Scientist: The target is a hydrogenase maturation protease from Nitrogeniibacter: MASEPIHIVCVGNALHGDDGLGEAVWERLSATALPAHVRLHHAPFMGPAAVSCFEHCARVIVVDALSGFGAPGSVHSLRGDDVAAESSVLGHGAGLGQWLAQLPLWLDAVPAVEVVGVEMARLQPFSPGLSAPVREALPAVCARVLARMADG

The starting antibody Fv, numbered sequentially along each chain, is: VH: EVQLVESGGGLVRPGRSLRLSCTVSGFTLSSALMSWVRQAPGKGLEWISFIRRTSEGGTKEYAASVKGRFTISRDDSKNIAYLQMNSLKTEDTAVYYCTRPPVYGGSPGDDDDETVWGQGTTVTVSS VL: DIQMTQSPSSLSASVGDRVTITCRTSQDIIIGLAWYQQKPGKAPKLLIFDASTLQTGVPSRFSGSGSGTVFTLTISSLQPEDFAAYYCQQYFILPFTFGQGTRLEIK

The predicted pose of the binder on its target:
């Protein structure tokens, strides 16, 4: 029996410091041989075009930089609902939790969403490169994503 | 039954070209990761090339030893994968295998991801 | 590139012996490691993938263990058909490198 589809959606832009975490994870996992039922996506930001990453799958694992969940570089596994409830991301339409809450407006079948994230040390616009704590967390983030993929 | 059959090996002089074919049956080539691995006489296995599934963009990867000289490709309508080998050297002498490689997080008996090897085709590069 | 080092490079053993072959990696590959058996003139045969998962149709005397950078293949009671070459391969990070091989010979 074929496994149900899983999408891994890596979010973020390498131009803006630790916001580049998702792109770094996407690059690392692109070099891994993943199963056929797993689709790997990179979304520079969560906008309307990213909705297609949530189609035709039973589960989505979102990889993103976080703020307010722990010490810089700490790795967190969260339900999508928990990100909305516990996130320190404030602002209309920009927060991951708020964006995820709107998926039912765009999709007839909303997948189960979970988030694997790394606490940022800093966010610096137009300053490429991950901070040391976040860069050092990359192997653990990738291992966590792959473990969550397998437990599905 | 899933099968991979290599062909196109032979004797060729250094500097020449040769194209290997991998004919697949029992699965859809466009849905598979495909890889080439070679084995020089009396030596171990060397991974040399990889092509991703069409759903992953069909992108290609190469070992440093062959990059710029070898090209992996596929014709999904014919279920044939290819390895174009240009500027051949004597150190390219080997048995060449096409394979559906193992995947991280796979399951035993998964029809789409189970590892499969061809029988190999021999390439001899000699002056 | 991730370097893969097998030990021993060769060993002699008798039918019924317990044999362990080790594969060490230069970087953490989590569990992205496969073990192959190869007999002369034949293609490699997958025995174990994801470090410890037994491939369909492989006898249960074969087992794998380990994670990170050190992995072992164990054959609990050698049979005559087990005398062959054995290879590890990592498939966590491209390029998907192989170990140099271990030759298992009859004593």
């Amino acid at each position: 029996m074929a496994s149900e589809p899983i999408h891994i959606v890596c979010v973020g832009n390498a131009l803006h410091g630790d916001d580049g975490l998702g792109e770094a994870v996407w690059e690392r996992l692109s070099a891994t041989a993943l199963p056929a039922h797993v689709r790997l996506h990179h979304a520079p930001f969560m906008g309307p075009a990213a909705v297609s990453c949530f189609e035709h799958c039973a589960r989505v694992i979102v990889v993103d930089a976080l703020s307010g969940f722990g010490a810089p570089g700490s790795v967190h596994s969260l339900r999508g609902d928990d990100v909305a409830a516990e996130s320190s991301v404030l602002g209309h339409g920009a927060g991951l939790g708020q964006w995820l809450a709107q998926l039912p407006l765009w999709l007839d079948a909303v997948p189960a969403v979970e988030v694997v994230g790394v606490e940022m040390a800093r966010l610096q616009p137009f300053s490429p490169g991950l901070s040391a704590p976040v860069r050092e967390a990359l192997p653990a983030v990738c291992a966590r994503v792959l473990a969550r993929m397998a437990d599905g | 039954e899933v099968q991979l059959v290599e062909s196109g090996g032979g004797l060729v002089r250094p500097g020449r070209s040769l194209r290997l074919s991998c004919t697949v049956s029992g699965f859809t080539l466009s849905s598979a990761l495909m890889s080439w691995v070679r084995q020089a006489p009396g030596k171990g296995l060397e991974w040399i090339s990889f092509i991703r599934r069409t759903s992953e963009g069909g992108t290609k990867e190469y070992a440093a030893s062959v990059k710029g000289r070898f090209t992996i490709s596929r014709d999904d309508s014919k279920n044939i994968a290819y390895l174009q080998m240009n500027s051949l050297k004597t150190e390219d002498t080997a048995v060449y295998y096409c394979t559906r490689p193992p995947v991280y997080g796979g399951s035993p008996g998964d029809d789409d991801d189970e590892t499969v090897w061809g029988q190999g085709t021999t390439v001899t590069v000699s002056s | 590139d991730i370097q893969m080092t097998q030990s021993p490079s060769s060993l002699s053993a008798s039918v019924g012996d317990r044999v362990t072959i080790t594969c060490r990696t230069s970087q953490d590959i989590i569990i992205g490691l496969a073990w192959y058996q190869q007999k002369p003139g034949k293609a490699p045969k997958l025995l174990i993938f994801d470090a410890s998962t037994l491939q369909t149709g492989v006898p249960s005397r074969f087992s794998g263990s380990g994670s990170g950078t050190v992995f072992t293949l164990t054959i609990s009671s050698l049979q005559p058909e087990d005398f062959a070459a054995y290879y590890c391969q990592q498939y966590f990070i491209l390029p998907f490198t192989f170990g140099q091989g271990t030759r298992l010979e009859i004593k």

Colleague: All structures and outcomes here come from comparing computed predictions, not from measurements.

Scientist: Would heavy-chain E114M count as an affinity-maturing mutation?

Colleague: No, predicted affinity stays about flat. Neither glutamate nor methionine makes steady contact with the target from this CDR-H3 position, which may be why losing the charge matters little. The starting design stays.

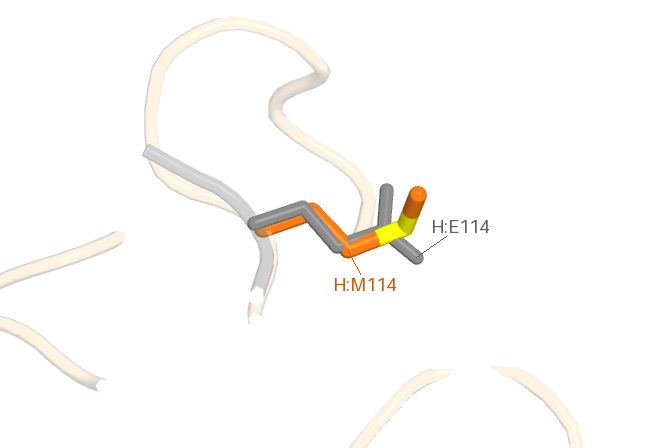
Heavy-chain E114M, with the old side chain gray and the new one orange; target residues, blue in close-ups, are too distant to appear. The close-ups each come from a single predicted structure, whose polar contacts are dashed; the text follows the consensus of the predictions, so the two can differ.

Scientist: Does heavy-chain D111E reduce the antibody's hold on the target?

Colleague: No, the predicted hold becomes firmer, and this variant is now the best design so far. The CDR-H3 side chain keeps its charge and grows by one methylene. Neither version steadily touches the target, so contacts don't explain the gain.

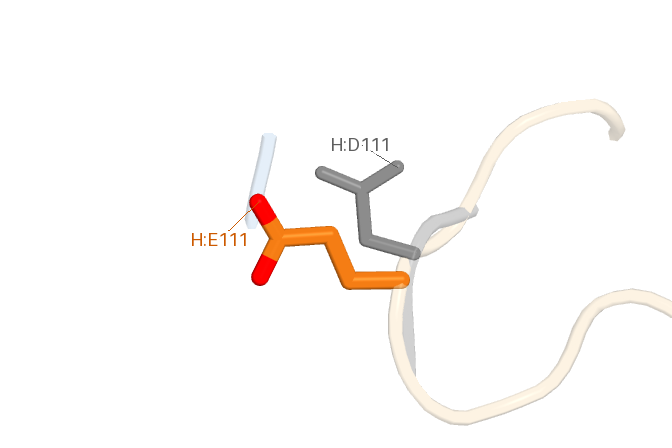
Heavy-chain D111E, with no target residue near enough to show.

Scientist: I only have budget for variants that improve binding. Does light-chain I93K qualify?

Colleague: It doesn't; predicted binding drops sharply. In CDR-L3, isoleucine rests against the target's helical R28, whereas lysine only grazes target A31. Losing that packing and putting a positive charge near an arginine probably both hurt.

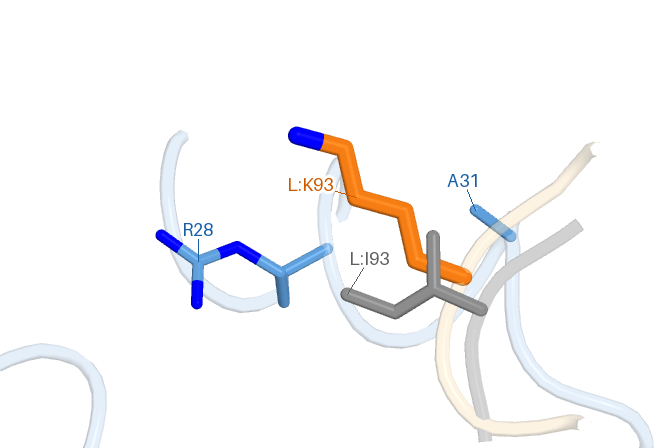
Light-chain I93K beside target R28 and A31.

Scientist: Would heavy-chain D110F mature affinity?

Colleague: No, it severely erodes predicted affinity. This CDR-H3 aspartate has no stable target contact, yet with phenylalanine the antibody cannot be placed with confidence. No lost contact explains that; a bulky hydrophobic ring might alter the loop's shape.

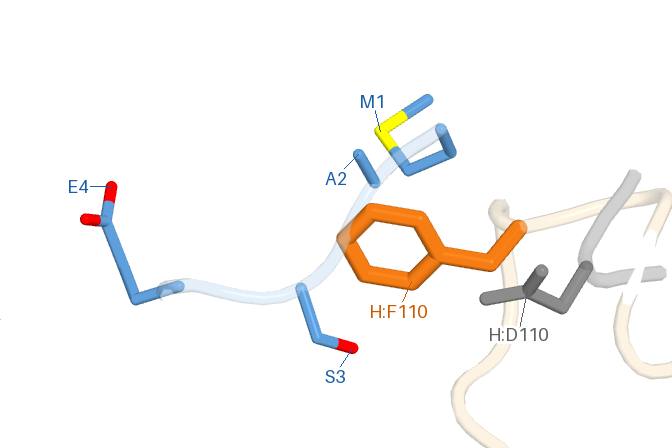
Heavy-chain D110F laid onto the earlier design's pose, with target M1, A2, S3 and E4.

Scientist: Does heavy-chain L33Y loosen the hold?

Colleague: No, the modelled hold tightens, and the mutation is carried forward. Leucine in CDR-H1 sits against target A33. Tyrosine keeps that contact, reaches target L34 and hydrogen-bonds to its backbone. A ring tipped with a hydroxyl seems to suit a loop offering both nonpolar surface and accessible backbone.

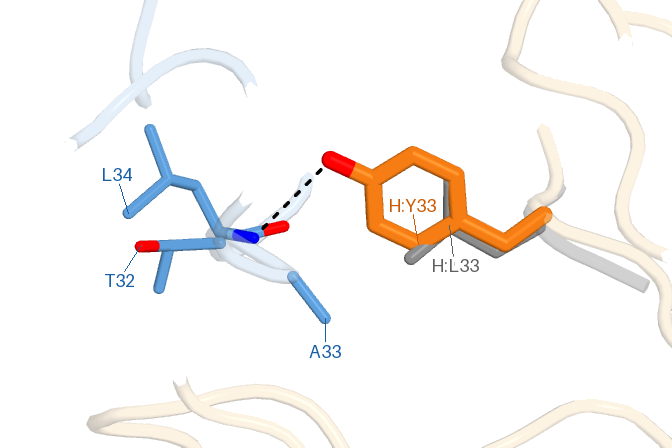
Heavy-chain L33Y with target T32, A33 and L34.

Scientist: Does light-chain I30L earn a place in my budget?

Colleague: It does; predicted binding goes up, so it joins the best design so far. Both isomers lie against the target's helical A143 from CDR-L1. Leucine's branching may fit that surface better, though the unchanged contact doesn't establish why.

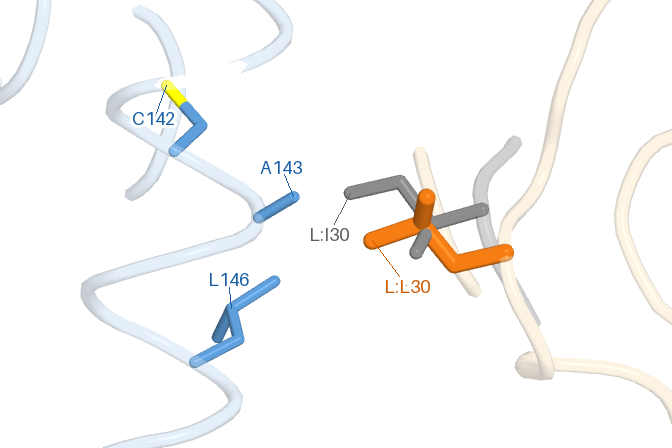
Light-chain I30L with target C142, A143 and L146.

Scientist: Is heavy-chain Y104H an affinity-maturing change?

Colleague: No, predicted affinity falls steeply. Like tyrosine, histidine in CDR-H3 contacts target T32 and L146 and forms a backbone-to-backbone hydrogen bond with target A33. It even adds a hydrogen bond to T32, which light-chain Y91 and F96 now also engage. However, heavy-chain S55 loses target R39, and light-chain I93 loses target R28. Those losses, or a smaller, more polar ring against L146, may outweigh the gains.

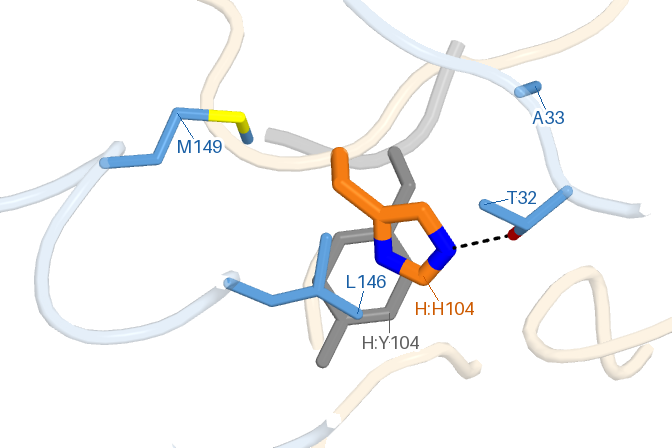
Heavy-chain Y104H among target T32, A33, L146 and M149.

Scientist: Does light-chain Y91F weaken the grip on the target?

Colleague: Yes, the predicted grip is weaker. Either ring in CDR-L3 only brushes target T32 and A33, but the variant loses the contact between heavy-chain S55 and target R39. The tyrosine hydroxyl may support the interface indirectly.

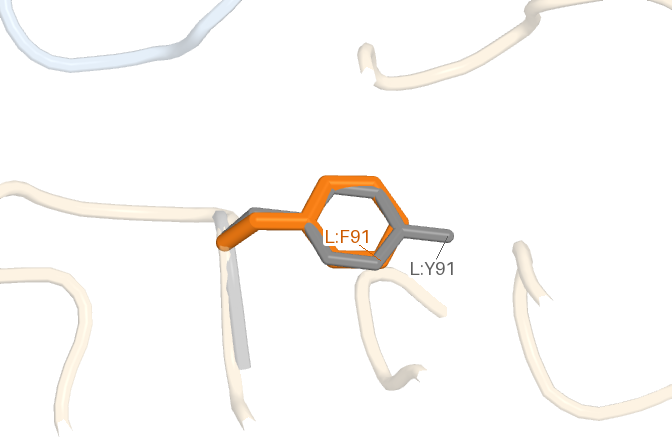
Light-chain Y91F, with no target residue close enough to draw.

Scientist: Does heavy-chain G105A qualify as an improvement?

Colleague: It doesn't; computed binding is far poorer. This CDR-H3 glycine lightly touches target P35 and M149, and with alanine there is no reliable binding arrangement. There may be no room for a methyl group, or the loop may need backbone angles that favor glycine.

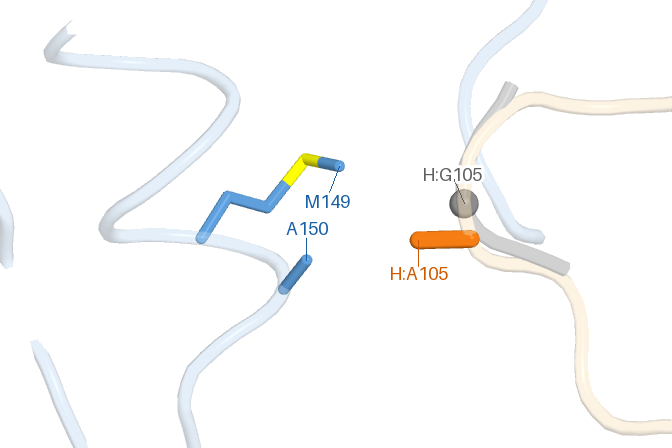
Heavy-chain G105A near target M149 and A150.

Scientist: Would heavy-chain G106D be considered affinity-maturing?

Colleague: No, it greatly erodes predicted affinity. Glycine, also in CDR-H3, skims target P35, while aspartate leaves the antibody's placement uncertain. Added bulk and charge beside a nonpolar proline could be responsible, as could reduced flexibility.

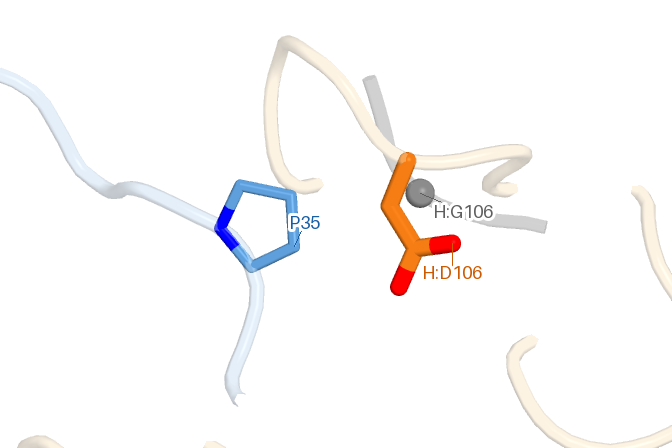
Heavy-chain G106D beside target P35.

Scientist: Does heavy-chain R53Y reduce the hold?

Colleague: Yes, the modelled hold is much reduced. Arginine in CDR-H2 hydrogen-bonds to the backbone of target L34 and leans on target A36. Tyrosine makes only glancing contact with L34 through A36, and heavy-chain S55 loses target R39. A rigid ring probably cannot reach that backbone as the long, flexible arginine does.

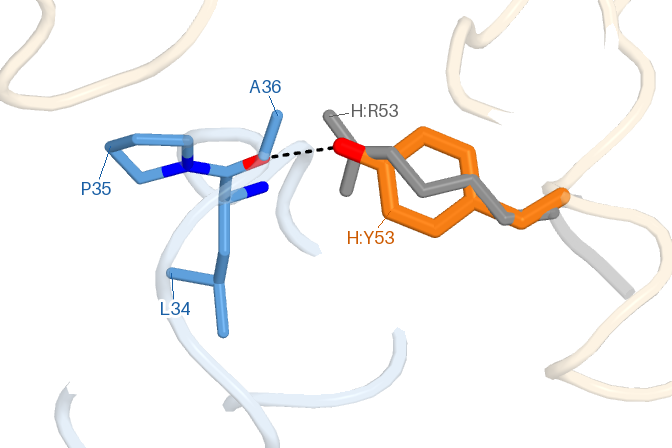
Heavy-chain R53Y with target L34, P35 and A36.

Scientist: Is heavy-chain P102K worth budgeting for?

Colleague: It isn't; predicted binding goes far down. Proline in CDR-H3 just grazes target A33. With lysine, the antibody adopts a different pose, in which that residue faintly touches target F126. Proline's value may lie in constraining the loop.

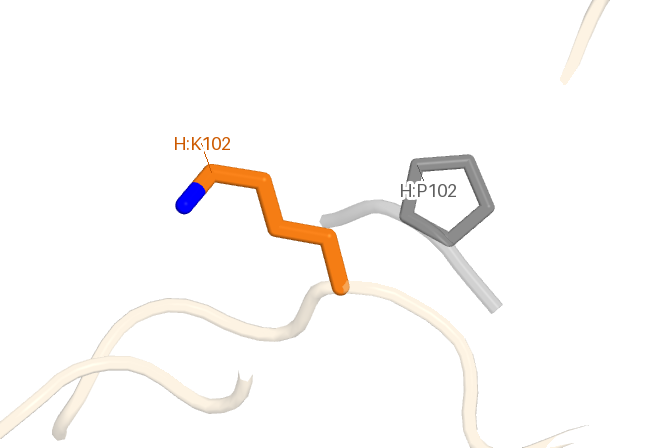
Heavy-chain P102K, with the old binder laid onto the new pose and no target residue near enough to show.

Scientist: Would heavy-chain D113S mature affinity?

Colleague: No, predicted affinity declines. This CDR-H3 aspartate lies against target P35 and A36 and hydrogen-bonds to the A36 backbone. Serine, perhaps too short, keeps none of that. Heavy-chain D112 picks up A36, apparently without compensating, and heavy-chain S55 loses target R39.

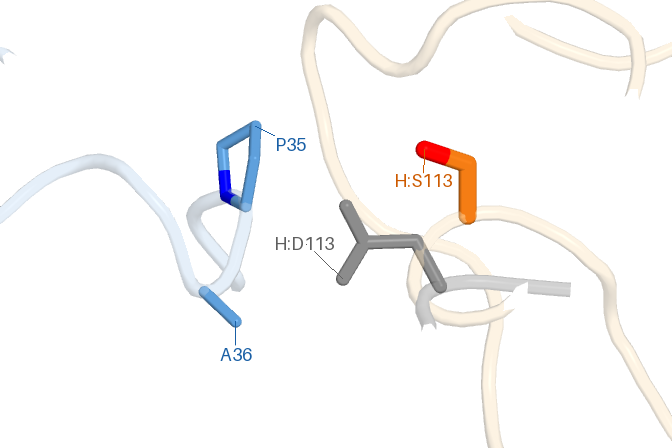
Heavy-chain D113S with target P35 and A36.

Scientist: Does light-chain F96W loosen the hold?

Colleague: No, the predicted hold is about the same, so phenylalanine stays. Tryptophan in CDR-L3 trades packing against target A33 for T32 and hydrogen-bonds to the target's A31 backbone. Heavy-chain R53 gains hydrogen bonds to the backbone of target P35 and V38 but stops resting on A36. The backbone hydrogen bond to target T32 passes from light-chain F92 to Y91, and light-chain I93 loses target R28. Gains and losses appear to cancel.

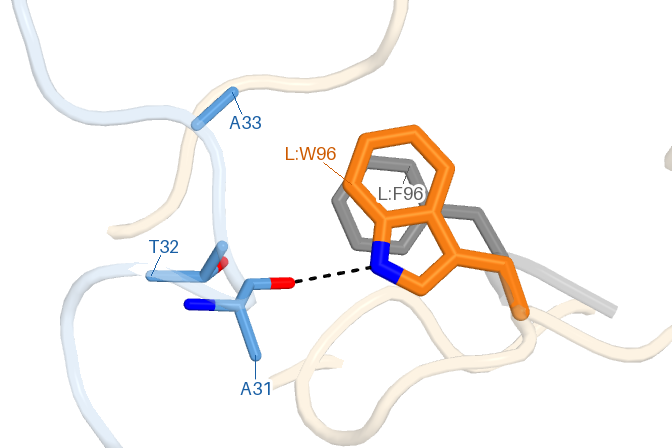
Light-chain F96W with target A31, T32 and A33.

Scientist: Which design is best overall?

Colleague: The one carrying heavy-chain D111E and L33Y with light-chain I30L. It is predicted to bind far better than the start, with a confidently modelled interface: VH: EVQLVESGGGLVRPGRSLRLSCTVSGFTLSSAYMSWVRQAPGKGLEWISFIRRTSEGGTKEYAASVKGRFTISRDDSKNIAYLQMNSLKTEDTAVYYCTRPPVYGGSPGDEDDETVWGQGTTVTVSS VL: DIQMTQSPSSLSASVGDRVTITCRTSQDILIGLAWYQQKPGKAPKLLIFDASTLQTGVPSRFSGSGSGTVFTLTISSLQPEDFAAYYCQQYFILPFTFGQGTRLEIK

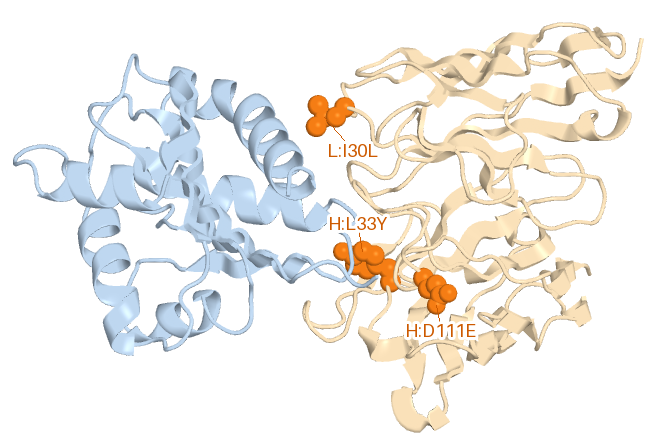
The final complex, with the target pale blue, the antibody pale orange and the mutated side chains as orange spheres.

Scientist: What does this target want from a binder?

Colleague: The predictions favor gripping target S30 through A36 by its backbone while covering its side chains. Heavy-chain R52, R53, Y33 and D113 supply hydrogen bonds, with tyrosine preferred over leucine at 33, arginine over tyrosine at 53 and aspartate over serine at 113. Heavy-chain Y104 and light-chain L94 pair backbone to backbone with that stretch, while heavy-chain V103 and an aromatic at light-chain 96 provide nonpolar cover.

Against the target's helices, they favor hydrophobic packing: light-chain leucine 30 on A143, light-chain isoleucine 93 on R28, and the rings of light-chain F92 and heavy-chain Y104 on L146. Away from steady contact, glutamate is preferred to aspartate at heavy-chain 111.

They disfavor lysine at light-chain 93, histidine at heavy-chain 104 and removing the hydroxyl of light-chain Y91. They also favor keeping heavy-chain P102, G105, G106 and D110, which may shape CDR-H3. Little contact doesn't make a position free to change, and extra hydrogen bonds don't guarantee better predicted binding.